# Reshaping a minibinder against ribulose-phosphate 3-epimerase

Let's begin with the surface our binder covers. On ribulose-phosphate 3-epimerase from Candidatus Komeilibacteria, a helix near the C-terminus displays a strip of hydrophobic side chains bordered by glutamates. Beside it, another helix runs out into a loop, offering aromatic rings and hydrogen-bonding groups.

Here is the target: MTYVVPTILVKNEHEFRRRVAAIGTYFNRAQIDVLDNTFVPAESFRDVRAIEYIRGDLQYEIDLMTRIDGYDLAQWNKPWVDKIIIHVEATAQADAVLKQIRAWGKRAFLSVNPDTSFTAMERYLPNADGVLFMTVKPGRSGNLFQPQVLDAIQAFRKKHPTVEIEVDGGVTLETMQSLLSVGVNGFAVGSFLDNEKMEEHALELVAAIEQFEQKNQQRKR

And here is the starting minibinder, 63 residues long: MTRKEAEKINKRMVLKRIAEEFGLNPDDDPDDFDPDDLPPEERERFFARLRRESPLLLRLFKR

A model of the two together, with the target as the first chain:
Amino acid sequence: MTYVVPTILVKNEHEFRRRVAAIGTYFNRAQIDVLDNTFVPAESFRDVRAIEYIRGDLQYEIDLMTRIDGYDLAQWNKPWVDKIIIHVEATAQADAVLKQIRAWGKRAFLSVNPDTSFTAMERYLPNADGVLFMTVKPGRSGNLFQPQVLDAIQAFRKKHPTVEIEVDGGVTLETMQSLLSVGVNGFAVGSFLDNEKMEEHALELVAAIEQFEQKNQQRKR
Amino acid sequence: MTRKEAEKINKRMVLKRIAEEFGLNPDDDPDDFDPDDLPPEERERFFARLRRESPLLLRLFKR
Repeated sequence: MTYVVPTILVKNEHEFRRRVAAIGTYFNRAQIDVLDNTFVPAESFRDVRAIEYIRGDLQYEIDLMTRIDGYDLAQWNKPWVDKIIIHVEATAQADAVLKQIRAWGKRAFLSVNPDTSFTAMERYLPNADGVLFMTVKPGRSGNLFQPQVLDAIQAFRKKHPTVEIEVDGGVTLETMQSLLSVGVNGFAVGSFLDNEKMEEHALELVAAIEQFEQKNQQRKR
Repeated sequence: MTRKEAEKINKRMVLKRIAEEFGLNPDDDPDDFDPDDLPPEERERFFARLRRESPLLLRLFKR
């Protein structure tokens, strides 16, 4: 299954409310990016108690860009969260953390940064429901898309044909074409869906996925 | 890709995915389909089906 999920990376509750309203107009899901200055030098609005009251009708995935050792992971074990992503670079205990997420009935994803070989996560795959490839350096909006990640994803897909692959960073209509061609399933989209052209861009992304899937169906026949 | 092209691709996708559920031909031109031509109960089912799948796609058919 191929999907688009808008991301929420904001500084305060007011911006969270605005982002939820915008996303809810076009989508049923969102990803909350959680930054607490322990993994990358940035912070985000991440007050789970406040979020519970302002989250709207969306379902959520949580991208924990945080050092996981000693982190209160259980605060995200909510009925409105169905996926949690942790970063392989941010923990010495990925197996235990992934198992805990799955024990809560949530989908557990493991992420790698552009400069980290995906071999760093392979021993953990039996406990993961999917992987996320960061296609930009994490922590800043507008970081450059790292084209070498396309080669890494292609090699990973060849080695792991059925694992669900999500990407985060630099997703536009153009980069989506390249990412689709190397076997990506999910697209976490920030700035391209966070502006006054959101509806137009959402229509274009969904149409591009449909065109790609039609071409693959024709080739298989 | 223009906005109109994206809209037509998305409408065609909707028809292909759910046309048979609503007695429609998945190969019909999406520009020729108007949900108001469905019986009222079927029209409400059609919109409910789209809302669960994608509010974006619902907006293409409900103005």

The binder's first helix lies along target L203, V206 and A207, with salt bridges from binder R3 to target E199 and from binder R17 to target E210. The end of its second helix meets target N28, and its third helix covers target Y26 and its neighbors.

All the structures and binding effects here are computed, and only experiments could confirm them. Each round makes one swap in the working design, our best binder so far, and is judged against it.

## 1. L56I

We start in the third helix with L56I, which the calculation disfavors. Isoleucine keeps leucine's backbone hydrogen bond with target Y26 and its packing against Y26, A202 and L203. But the neighbors shift: binder S54 and R59 gain contacts, while R59 leaves target T25 and binder L60 leaves target L203. Branching closer to the backbone may alter how this helix sits.

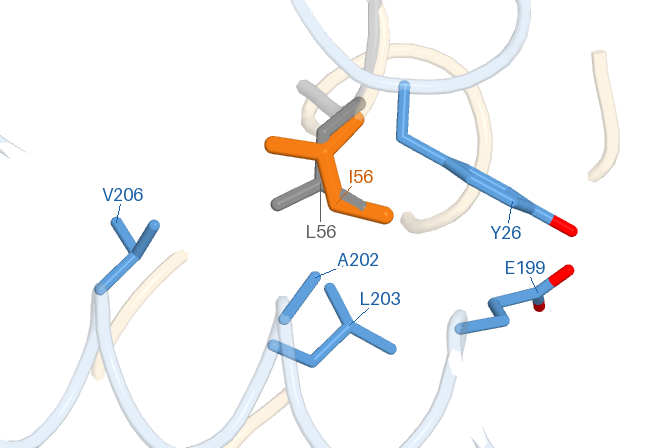
L56I, with the old side chain gray, the new one orange, and target Y26, E199, A202, L203 and V206 blue. Throughout, dashed lines are the polar contacts of just the one model drawn; some don't hold up in repeat predictions, and the text doesn't count them.

## 2. K16E

K16E, in the first helix, is strongly disfavored. The lysine only grazes target Q214, yet with glutamate the binder has no reliable predicted placement. Repulsion from this acidic surface is possible, though so light a contact explains little.

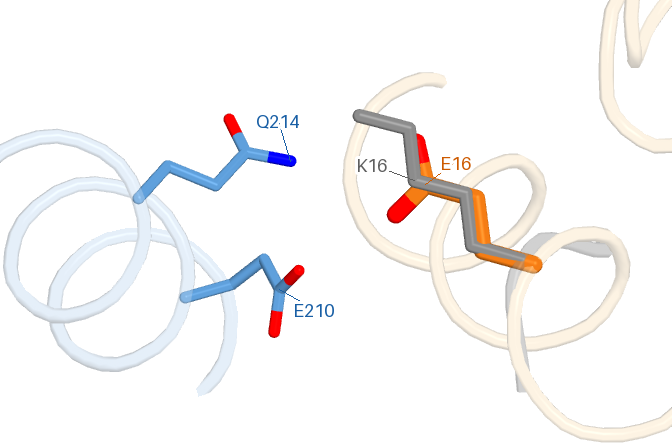
K16E beside target E210 and Q214.

## 3. L57F

Next is L57F in the third helix, and the calculation favors it. Leucine makes no lasting contact, whereas phenylalanine reaches target V206, plausibly filling out the hydrophobic interface. Binder M13 joins it on V206, and binder S54 bonds to the backbone of target Y26. Binder N10 shifts its packing from target A207 to L203, and binder R17 loses its salt bridge. We carry F57 forward.

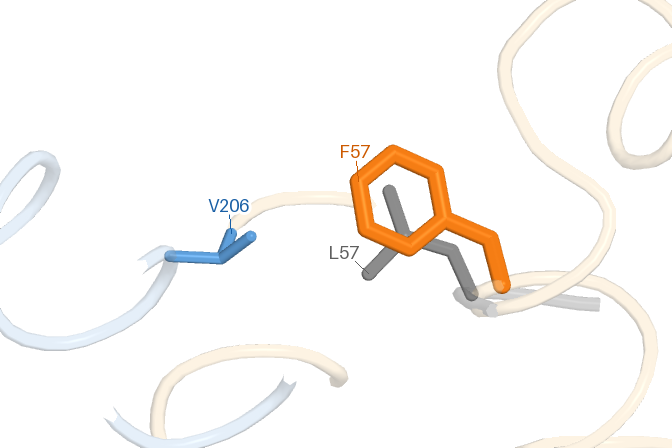
L57F beside target V206.

## 4. P55I

P55I, at the start of the third helix, comes out heavily disfavored. Proline nestles against target Y26, F27 and N28, while the isoleucine variant cannot be placed with confidence. The compact ring probably both fits this spot and sets up the turn into the helix.

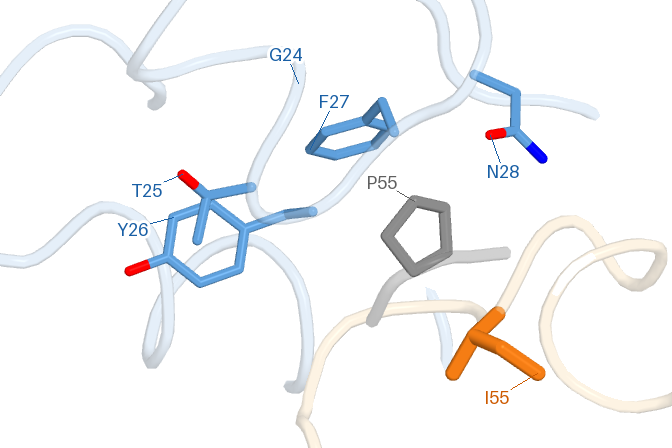
P55I laid onto the earlier design's pose, with target G24 through N28.

## 5. L58A

The calculation favors L58A, also in the third helix. Neither leucine nor alanine touches the target consistently, so the contacts don't explain the gain. A58 joins F57 in the working design.

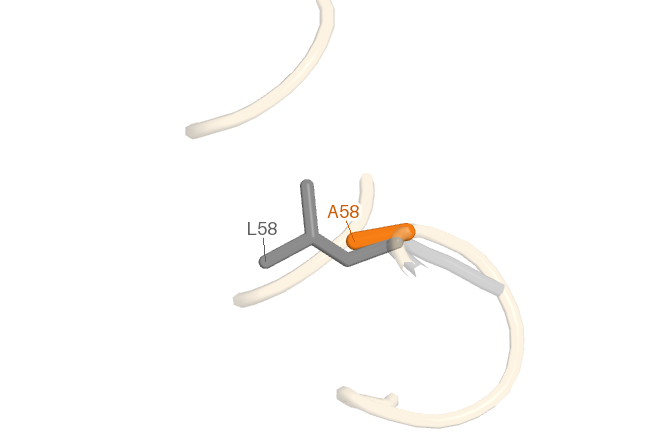
L58A, with no target residue close enough to draw.

## 6. S54N

In the loop before the third helix, S54N is disfavored by a wide margin. Serine hydrogen-bonds to the backbone of target Y26; with asparagine, no convincing bound arrangement emerges. Both are polar, but the longer amide may not fit where a small hydroxyl does.

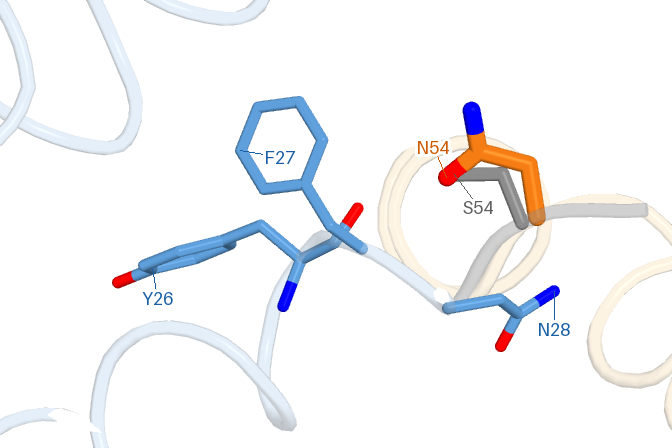
S54N near target Y26, F27 and N28.

## 7. R3D

R3D reverses a charge early in the first helix and is sharply disfavored. Arginine lies against target E199 and E200, forming a salt bridge with E199. Aspartate still touches E200, but brings negative charge close to both E200 and E204, making repulsion the likely cost. Binder E7 also loses target L203, and binder M13 loses target V206.

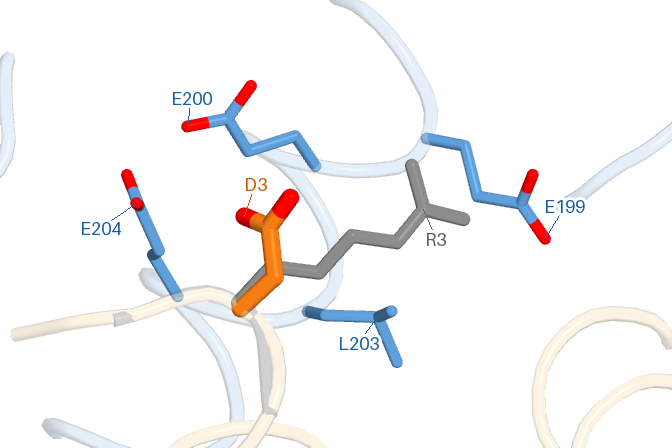
R3D among target E199, E200, L203 and E204.

## 8. N10V

Further along that helix, N10V is favored by the calculation. Asparagine hydrogen-bonds to the backbone of target L203 and rests against L203 and V206. Valine gives up the bond, keeps both packing partners and adds target A207. A compact nonpolar side chain seems to suit this greasy strip better than an amide. We keep V10.

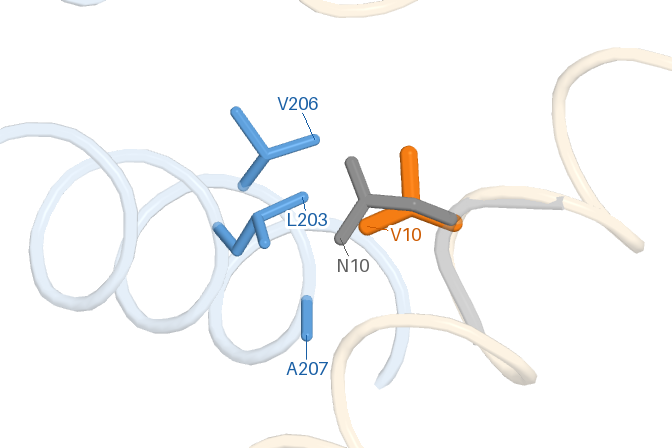
N10V facing target L203, V206 and A207.

## 9. M13N

One turn on, M13N is strongly disfavored. Methionine spans target V206 and E210, but asparagine touches only E210. Binder I9 also loses its contact with that glutamate, although binder R17 regains its salt bridge there. The restored charge pair apparently cannot replace the hydrophobic packing.

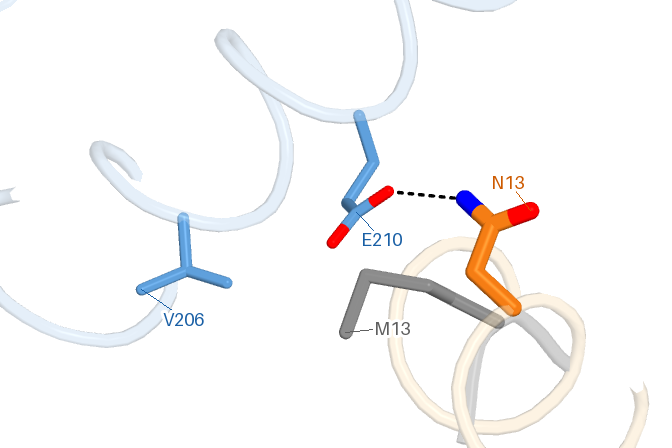
M13N with target V206 and E210.

## 10. R51I

For R51I, near the end of the second helix, the calculation is strongly unfavorable. Arginine bonds to target N28 through its backbone, and the variant has no trustworthy modelled position. Isoleucine has the same backbone atoms, so that contact alone is no explanation; its branched side chain may disturb the helix end.

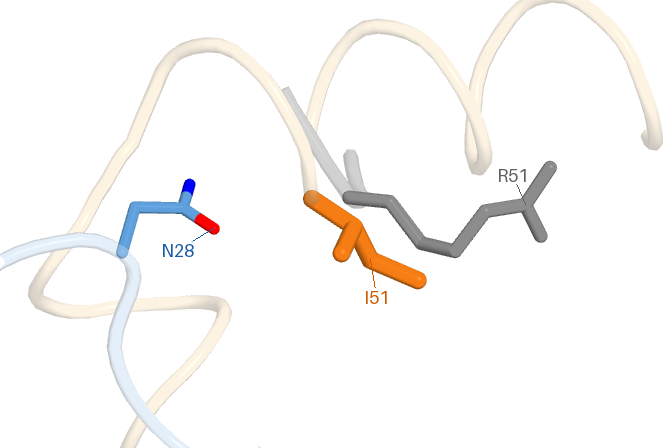
R51I laid onto the earlier design's pose, beside target N28.

## 11. L60Y

Back in the third helix, L60Y is heavily disfavored. Tyrosine retains leucine's contact with target L203 and adds a hydrogen bond to target E199. Around it, however, binder R3, L56 and R59 lose packing against target E199, L203 and T25, respectively. The bulky ring may win its bond by displacing its neighbors.

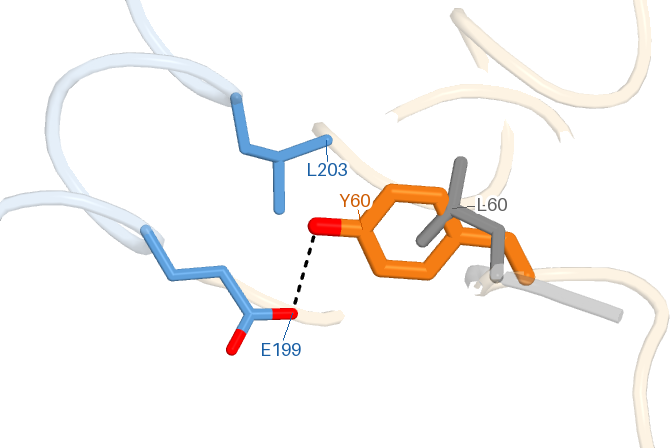
L60Y with target E199 and L203.

## 12. R59I

Next door, R59I is neither favored nor disfavored to any clear degree. Isoleucine preserves the packing against target T25 and Y26, while the salt bridge to target E199 disappears, as does a backbone bond from binder E53 to target N28. Packing may matter more than charge here. The working design keeps R59.

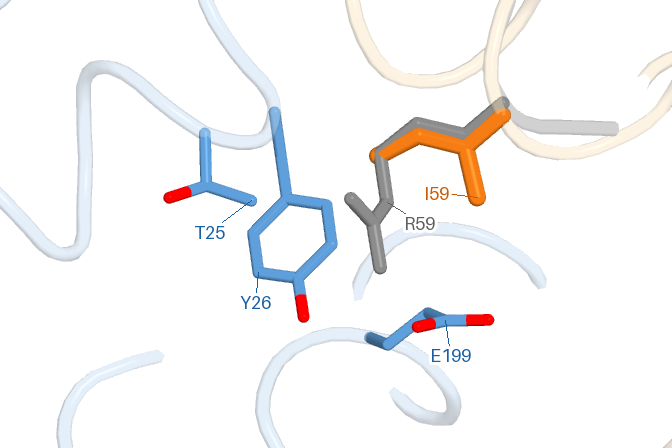
R59I near target T25, Y26 and E199.

## 13. R3K

R3K, in the first helix, leaves the calculation essentially unmoved. Lysine leans on target E200 and lacks arginine's packing and salt bridge with E199. Taken with the aspartate result, this suggests that a compatible charge matters more than that particular bridge. R3 stays.

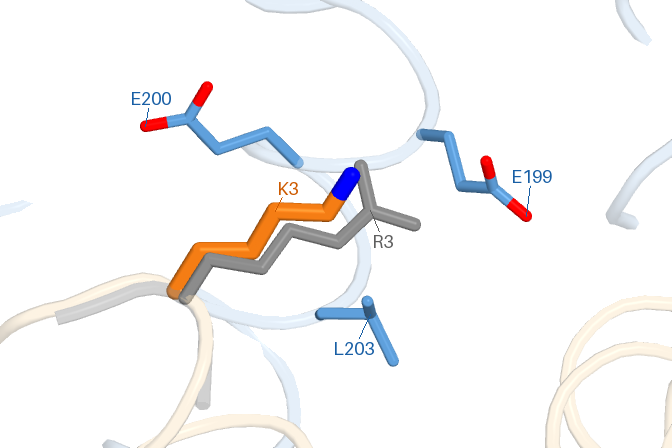
R3K near target E199, E200 and L203.

## 14. K16P

The calculation strongly disfavors K16P in the first helix. Lysine's faint touch on target Q214 goes, and proline makes no stable contact. Binder R12 picks up target E210, but binder M1, R3 and I9 lose packing against target A207, E199 and Q211, respectively. Proline lacks the backbone NH a helix relies on, so distortion could explain these distant losses.

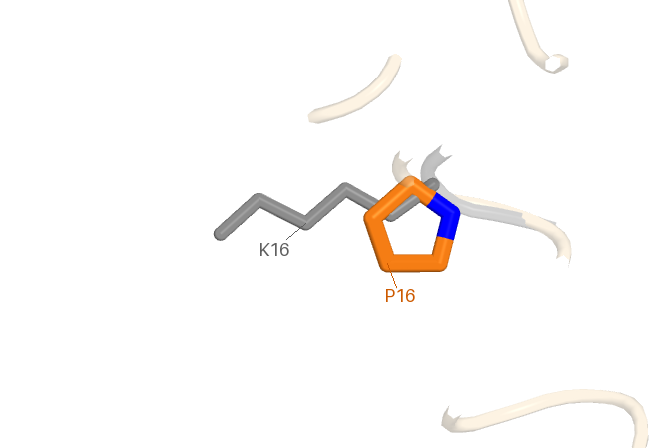
K16P, with the old binder laid onto the new pose and no target residue near enough to draw.

## 15. V10Y

V10Y, in the same helix, is disfavored by a large margin. Valine sits against target L203, V206 and A207, whereas tyrosine leaves the binder without a dependable predicted fit. A site that takes asparagine and prefers valine probably lacks room for a large ring.

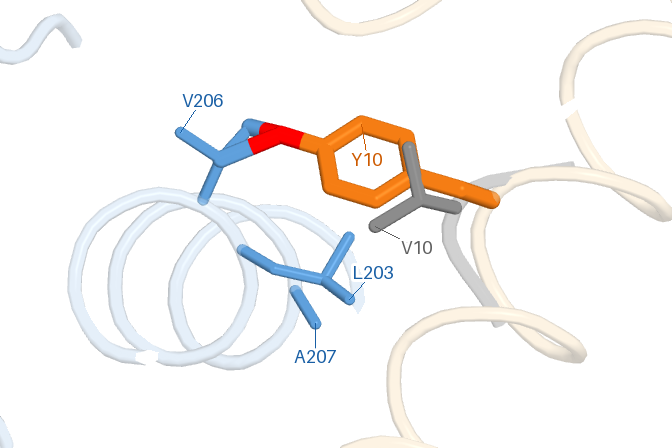
V10Y with target L203, V206 and A207.

## 16. P55A

At the head of the third helix, P55A is disfavored. Alanine keeps contact with target Y26 and makes a backbone hydrogen bond to N28, but loses proline's packing against F27 and N28. The penalty is milder than for isoleucine, suggesting that a small residue is easier to accommodate but cannot fill in for the ring.

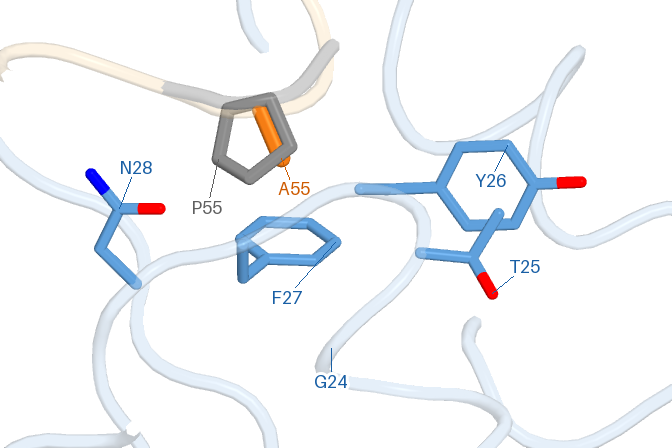
P55A alongside target G24 through N28.

## 17. M13V

M13V, in the first helix, is sharply disfavored by the calculation. Like asparagine, valine holds on to target E210 and loses V206. Being hydrophobic is apparently not enough; this position seems to need methionine's reach.

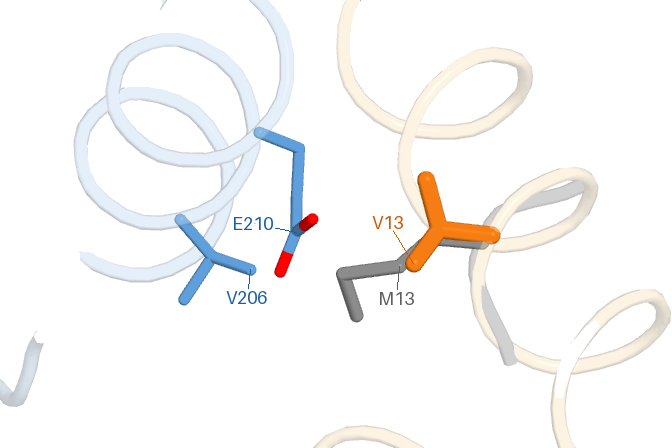
M13V with target V206 and E210.

## What this target wants from a binder

The best design overall carries L57F+L58A+N10V. The calculation favors it strongly over the start, and its interface is confidently predicted.

Here is its sequence: MTRKEAEKIVKRMVLKRIAEEFGLNPDDDPDDFDPDDLPPEERERFFARLRRESPLFARLFKR

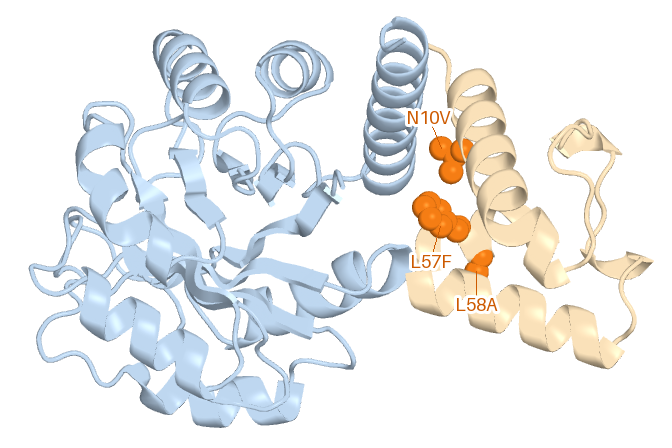
The final complex, with the target pale blue, the binder pale orange, and side chains that differ from the start as orange spheres.

First, the predictions favor well-sized nonpolar side chains over target L203, V206 and A207. On the binder, that means compact valine at 10, long methionine at 13, phenylalanine at 57 and leucines at 56 and 60. Alanine is preferred to leucine at 58, for reasons the contacts don't reveal.

Second, they favor preserving the turn that meets target Y26, F27 and N28. Binder R51 through E53 supply backbone hydrogen bonds, S54 a small polar side chain, and P55 a closely fitting ring.

Third, they favor a positive residue over an acidic one at binder position 3, although individual salt bridges appear dispensable: lysine serves about as well as arginine there, as does isoleucine at 59.

The swaps they warn against put acids at binder positions 3 or 16, proline at 16, tyrosine at 10 or 60, a shorter side chain at 13, asparagine at 54, alanine at 55, or isoleucine at 51, 55 or 56.